# Nanobody substitutions against a Deinococcus SPW repeat-containing protein

The site on this SPW repeat-containing protein from Deinococcus is chemically mixed. Its helices and loops place prolines, alanines and leucines beside polar and charged residues, so a binder has to cover nonpolar surface without leaving buried polar groups unpaired. All structures and binding outcomes here are computed predictions, and none comes from an assay.

Target sequence: MSGPIKPMAHGVLDYGSVALMLAAPALLKLPPAAKTISWAFAGTYLAVSALTDMPLGLSKKIPFPMHGRIELLSAPALLALPYLTGATADPKARNYFLMLFGTVLAAYNLTDWQDKTETTLS

Starting nanobody (VHH): QVQLVESGGGLVQAGGSLRLSCTASGRTSSIGQIAWFRQAPGKEREFLATVVWSLGTTYYMDSVKGRFTISRDKGKNTVYLQMDSLKPEDTAVYYCTAQRRGSLEWDYWGQGTQVTVSS

The two are predicted to dock like this:
Amino acid sequence: MSGPIKPMAHGVLDYGSVALMLAAPALLKLPPAAKTISWAFAGTYLAVSALTDMPLGLSKKIPFPMHGRIELLSAPALLALPYLTGATADPKARNYFLMLFGTVLAAYNLTDWQDKTETTLS
Amino acid sequence: QVQLVESGGGLVQAGGSLRLSCTASGRTSSIGQIAWFRQAPGKEREFLATVVWSLGTTYYMDSVKGRFTISRDKGKNTVYLQMDSLKPEDTAVYYCTAQRRGSLEWDYWGQGTQVTVSS
Repeated sequence: MSGPIKPMAHGVLDYGSVALMLAAPALLKLPPAAKTISWAFAGTYLAVSALTDMPLGLSKKIPFPMHGRIELLSAPALLALPYLTGATADPKARNYFLMLFGTVLAAYNLTDWQDKTETTLS
Repeated sequence: QVQLVESGGGLVQAGGSLRLSCTASGRTSSIGQIAWFRQAPGKEREFLATVVWSLGTTYYMDSVKGRFTISRDKGKNTVYLQMDSLKPEDTAVYYCTAQRRGSLEWDYWGQGTQVTVSS
């Protein structure tokens, strides 16, 4: 898949999204179940991004294309977990998790996962 | 096609309790969640609590957690909202609503029941 978002830009989106997932639940005054889910994803995506072979990665152990697979495969849980806990019944929480889900899908589809100019692993 | 009928509203003094009931009829096998909302005069409709029908999982807004309890009786197709330690700011029309399984939209609404908490 080829797209306009290169590994550096994707890393910026990832760390920005992590910051959002840490701060927004409190700013939106979401109930504890919704905050816990958001913070769990924030921690997970932070760890994955920090371990990914991209310019903003800290320890380049995960190939950049694998990073994309992790995010894509985890994306359904961004809706499933809030739904199964009942959090999507709150319109603010529902809209927040829909936005996160859409962002992950859009970032996945717009990112050039095969770019070799900004990565070191094959 | 699901119909929802609320009951149990009324006038109560601050500190008192009420139990609201919501009975579903029609194609009740399609229900995914049932929830309670309320709307006070001049305010937007506010989500309070839901129960996920299949799992029995409950979810509460902070404003009512600890004071309100949602429960279900699947045999009677009924959801209850036990409201304790009522305050004058709880005065509102309380609505029962239902989602179809897998839906993120509230498709079916009851007519509402008035709860008035006097100081």

Numbering is sequential along each chain and follows no antibody scheme. Each candidate is made from, and compared with, the best design so far, called the reference. The first reference is the starting nanobody, which has no reliable pose on the target.

## 1. V52A and E105K

V52A with E105K: predicted binding deteriorates versus the reference. One substitution trims a CDR2 side chain, and the other reverses a charge in CDR3. Neither design can be placed with confidence, so contacts cannot explain the decline. Both substitutions are dropped.

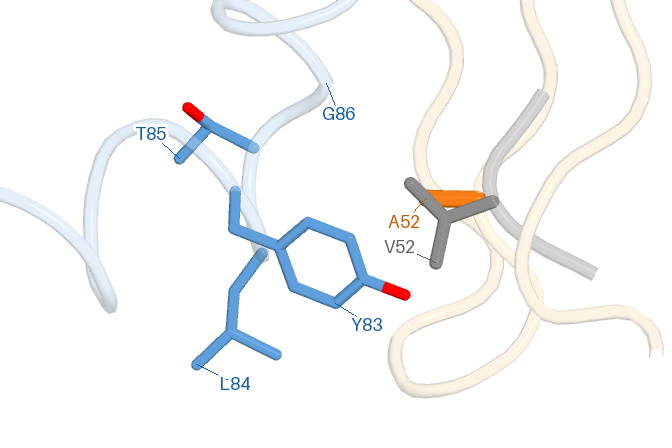
V52A near target Tyr83, Leu84, Thr85 and Gly86, with the old side chain in gray, the new one in orange and target residues in blue. Only one of the repeated predictions is pictured each time, with dashes for its possible hydrogen bonds; the description keeps to bonds found in a majority of the models.

## 2. T50I and L104F

Per the model, T50I with L104F probably impairs recognition of the target. Both add hydrophobic bulk, in CDR2 and CDR3 respectively, but the pose remains uncertain and offers no explanation. The reference stands.

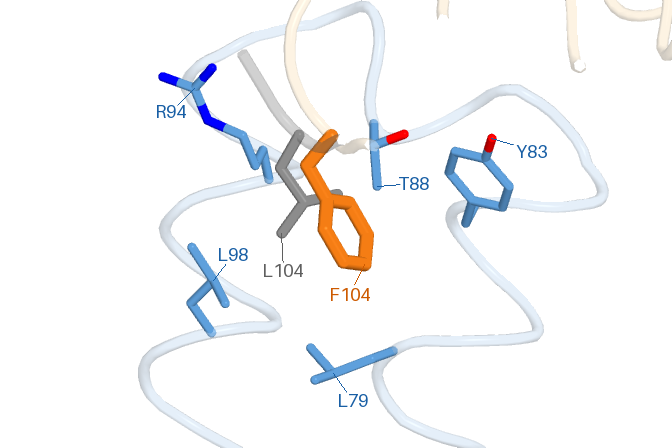
L104F with target Leu79, Tyr83, Thr88, Arg94 and Leu98.

## 3. T50Q

The predicted binding verdict for T50Q: worsened. Glutamine keeps this CDR2 position polar but is longer and more flexible than threonine. The decline belongs to this substitution alone, though its structural cause is unknown without a dependable pose. The binder keeps Thr50.

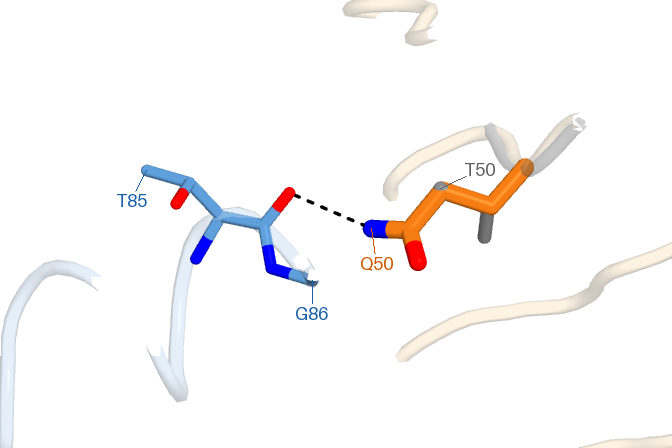
T50Q near target Thr85 and Gly86, with the old binder laid onto the new pose.

## 4. G32P and G102E

From what the model says, G32P with G102E likely diminishes binding. Two flexible glycines give way to a rigid proline in CDR1 and an acidic side chain in CDR3. This may restrict the loops, but there are no trustworthy contacts to check that against. Neither substitution is kept.

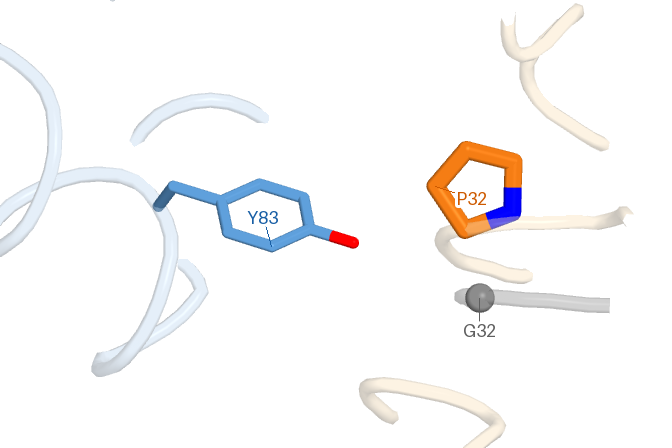
G32P beside target Tyr83.

## 5. Y59R and S103K

Y59R with S103K: predicted binding holds steady versus the reference. Adding positive charge to CDR2 and CDR3 makes little net difference and leaves the placement unresolved. The starting nanobody remains the reference.

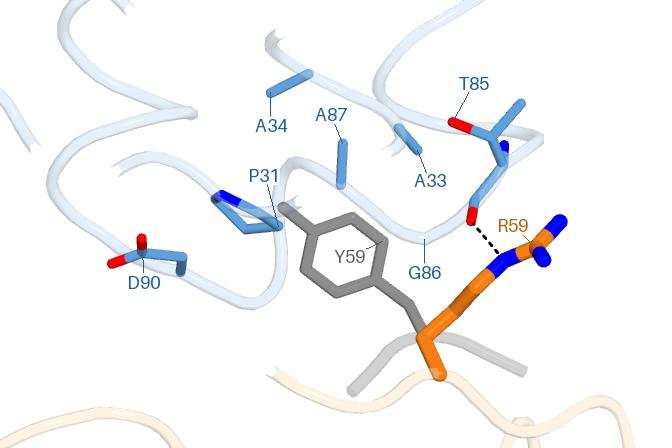
Y59R with target residues including Pro31, Thr85, Gly86 and Asp90.

## 6. Q33R and E105Y

Per the model, Q33R with E105Y probably enhances recognition of the target. The nanobody now takes a defined pose. In CDR1, Arg33 hydrogen-bonds to the backbone of target Tyr83, while Tyr105 in CDR3 lies against target Arg94.

Arginine offers a long reach and several donors for a backbone carbonyl. Tyrosine gives the target's arginine a broad surface to rest on, which may matter more here than glutamate's opposite charge. The two contributions cannot be separated, and both substitutions enter the new reference.

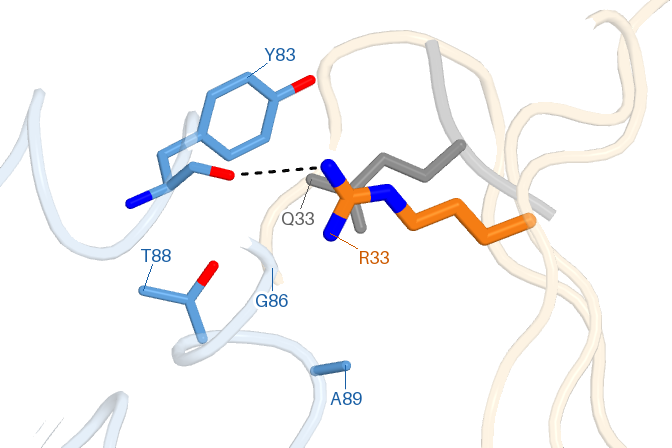
Q33R with target Tyr83, Gly86, Thr88 and Ala89.

## 7. R33K and Y59P

For R33K with Y59P, the verdict is weaker predicted binding. In the reference, binder Arg33 bonds to the backbone of target Tyr83, and Tyr59 in CDR2 covers target Gly86. After the substitutions, the pose becomes uncertain again. Lysine may fail to reproduce the arginine's bond, or proline may distort CDR2. Both are discarded.

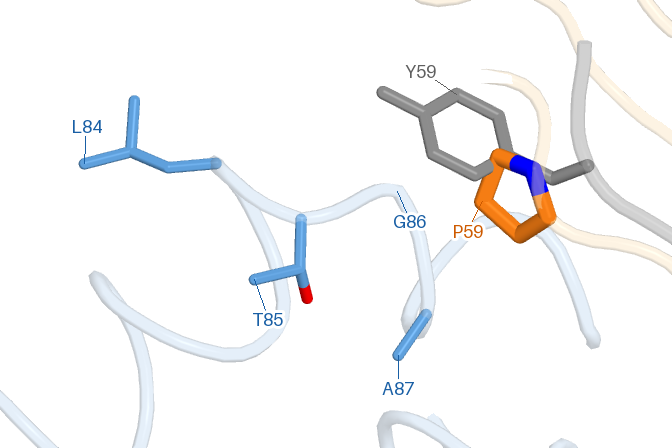
Y59P with target Leu84, Thr85, Gly86 and Ala87.

## 8. W106R

From what the model says, W106R likely diminishes binding. Trp106 in CDR3 both rests against target Ala89 and hydrogen-bonds to its backbone, whereas the arginine variant has no reliable placement. Arginine can also donate hydrogen bonds, so the loss suggests that the flat, largely nonpolar indole ring matters. Trp106 stays.

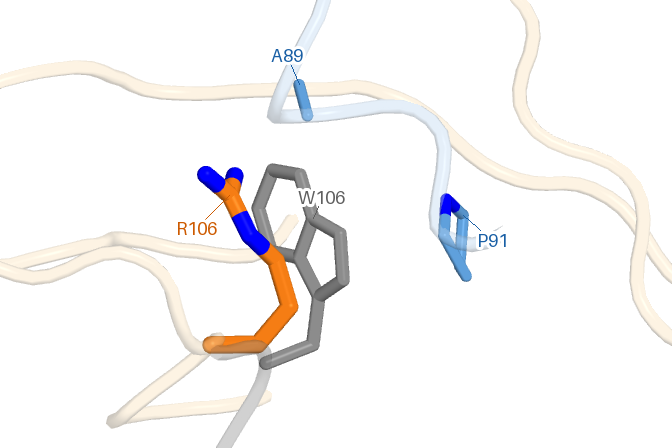
W106R with target Ala89 and Pro91.

## 9. R101P

R101P: predicted binding improves over the reference. Arg101 in CDR3 makes no consistent contact with the target, and Pro101 only grazes target Tyr83. Elsewhere, binder Tyr59 gains a hydrogen bond to the backbone of target Leu84.

With so little direct contact, the benefit is probably indirect. Proline may hold CDR3 in a suitable shape, or removing a positive charge may help near a site that carries several. Pro101 is carried forward.

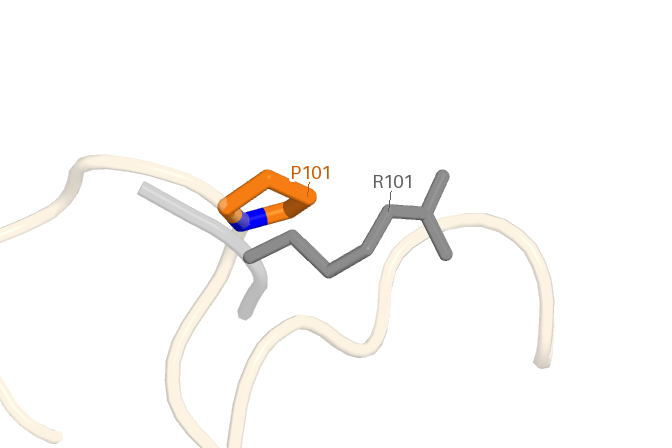
R101P, with no target residue close enough to be drawn.

## 10. Y59N and W106L

Per the model, Y59N with W106L probably impairs recognition of the target. Binder Tyr59 bonds to the backbone of target Leu84 and covers Thr85 and Gly86, while Asn59 offers only a bond to the Thr85 backbone. In CDR3, Leu106 loses tryptophan's hydrogen bond and scarcely reaches target Ala89.

The interface also shifts. Binder Phe47, Thr50 and Thr57 gain packing against target Pro31, Gly86 and Thr85 respectively, and binder Asp62 leaves target Pro32. These gains apparently do not make up for losing the two aromatic side chains, and the reference is unchanged.

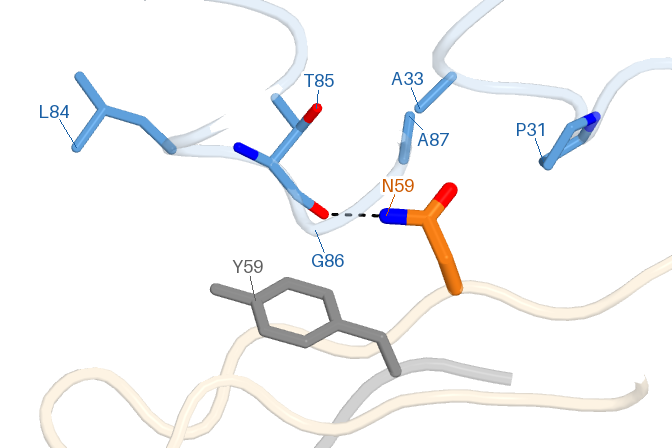
Y59N with target residues including Pro31, Leu84, Thr85 and Gly86.

## 11. Y105M

The predicted binding verdict for Y105M: steady. Methionine at this CDR3 position lies against target Arg94, as tyrosine does. The contact therefore seems to need neither an aromatic ring nor a hydroxyl, provided the side chain supplies enough surface. With no clear gain, the reference keeps Tyr105.

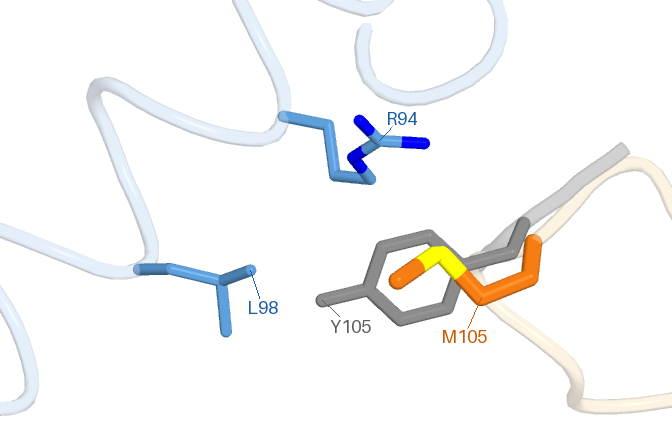
Y105M with target Arg94 and Leu98.

## 12. R33K and Y105L

From what the model says, R33K with Y105L likely diminishes binding by a large margin. Binder Arg33 both bonds to and packs against target Tyr83, but Lys33 merely brushes Tyr83 and Gly86. Binder Leu105 keeps only marginal contact with target Arg94, and its neighbor Leu104 loses its packing against target Leu98.

Lysine lacks arginine's flat guanidinium group, and leucine has less reach than tyrosine or methionine. Loosening two contact points at once may explain the size of the drop, although the share of each is unknown. Neither substitution is kept.

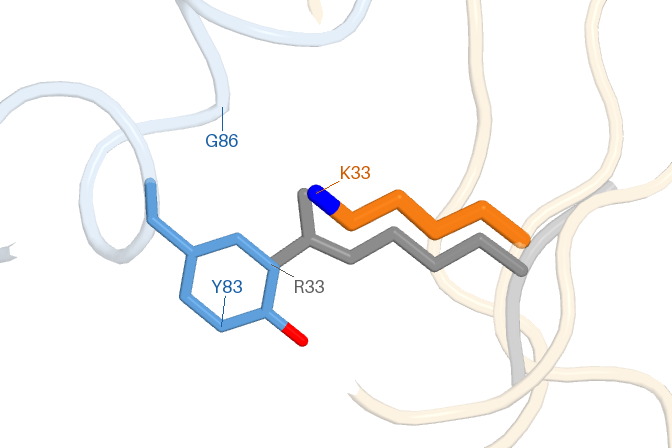
R33K with target Tyr83 and Gly86.

## 13. Y59L and G102F

Y59L with G102F: predicted binding improves over the reference. In CDR2, Leu59 gives up tyrosine's bond to target Leu84 and its contact with Thr85, but still covers Gly86 and now meets Pro31. In CDR3, Phe102 retains the hydrogen bond that glycine's backbone makes to target Tyr83 and adds packing against that residue.

Leucine against proline and phenylalanine against tyrosine are both plausible ways to bury nonpolar surface. Either could drive the gain, and both pass into the reference.

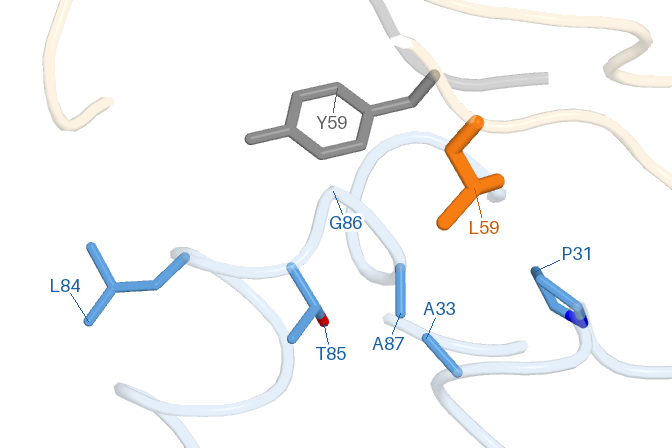
Y59L with target residues including Pro31, Leu84, Thr85 and Gly86.

## 14. L55G and T57S

Per the model, L55G with T57S probably enhances recognition of the target. Neither CDR2 position has a persistent target contact before or after, so the contacts do not explain the gain. Smaller residues might let the loop turn more easily. Both substitutions are carried forward.

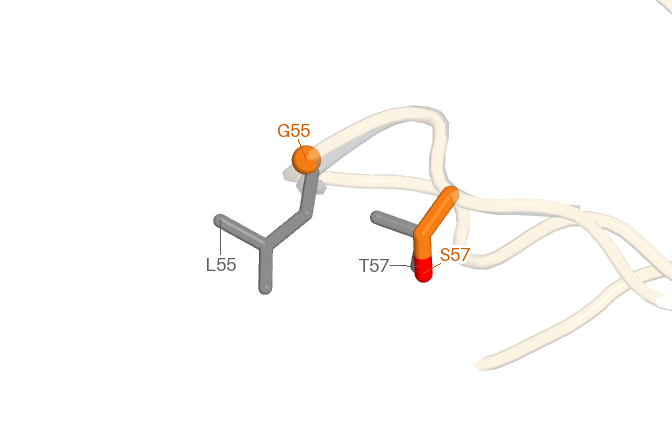
L55G and T57S, with no target residue near enough to be drawn.

## 15. W106P

For W106P, the verdict is poorer predicted binding. Proline in this CDR3 position loses both the hydrogen bond and the packing at target Ala89, and only skims target Arg94. Binder Thr50 and Leu59 pick up contacts with target Gly86 and Ala87 respectively, apparently without compensating. Like arginine and leucine, proline lacks tryptophan's combination of a broad ring and a donor, which may be why it falls short. Trp106 is retained.

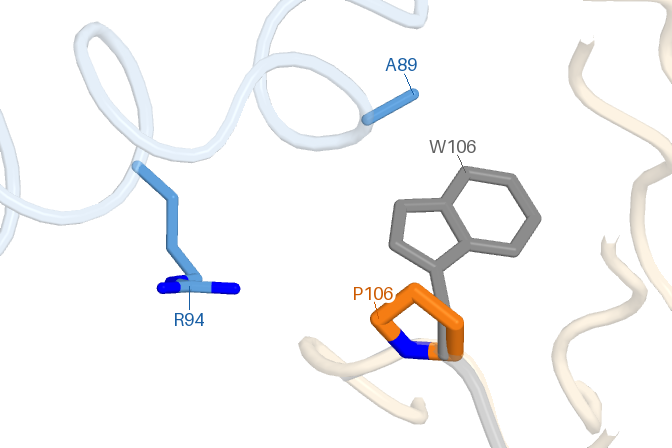
W106P with target Ala89 and Arg94.

## The resulting design

Candidate 14 is the best overall, with predicted binding far better than that of the starting nanobody and a confidently modelled interface. It carries Q33R, L55G, T57S, Y59L, R101P, G102F and E105Y.

Final sequence: QVQLVESGGGLVQAGGSLRLSCTASGRTSSIGRIAWFRQAPGKEREFLATVVWSGGSTLYMDSVKGRFTISRDKGKNTVYLQMDSLKPEDTAVYYCTAQRPFSLYWDYWGQGTQVTVSS

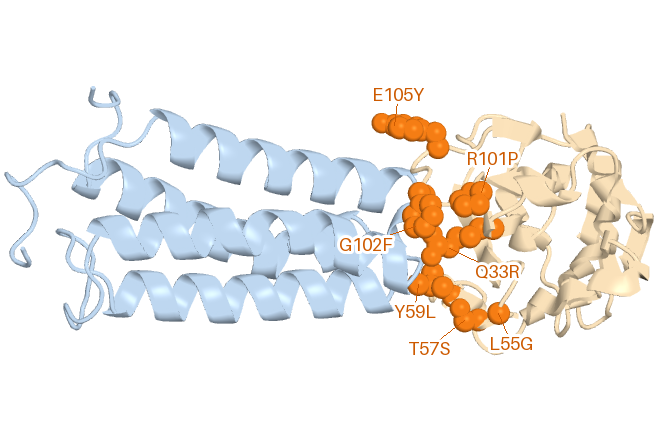
The whole final complex, with the target in pale blue, the binder in pale orange and side chains that differ from the start as orange spheres.

## What this target wants from a binder

The predictions favor residues that combine packing with a hydrogen bond. Binder Arg33 does both at target Tyr83, and Trp106 does both at target Ala89, each bonding to the target's backbone. Binder Phe102 adds an aromatic side chain against Tyr83 while bonding through its own backbone.

Around target Arg94, the model prefers long, largely nonpolar side chains. Tyrosine or methionine serves at binder position 105, while Leu104 lies against target Thr88 and Arg94 and bonds to the latter through its backbone. In CDR2, Leu59 covers target Pro31 and Gly86, and Thr50 meets Ala89. At positions with little or no contact, the predictions favor Pro101 and the pair Gly55 and Ser57.

The framework contributes too, although no candidate tests it. Binder Phe37 meets target Pro91, Phe47 meets Ala89 and Asp90, and Met61 meets Pro31. Binder Asp62 rests against target Pro32 and forms a salt bridge with Lys35.

The predictions argue most directly against replacing Trp106. Lysine at position 33 is also best avoided, though it is only tested alongside other substitutions, as are leucine at 105 and proline or asparagine at 59.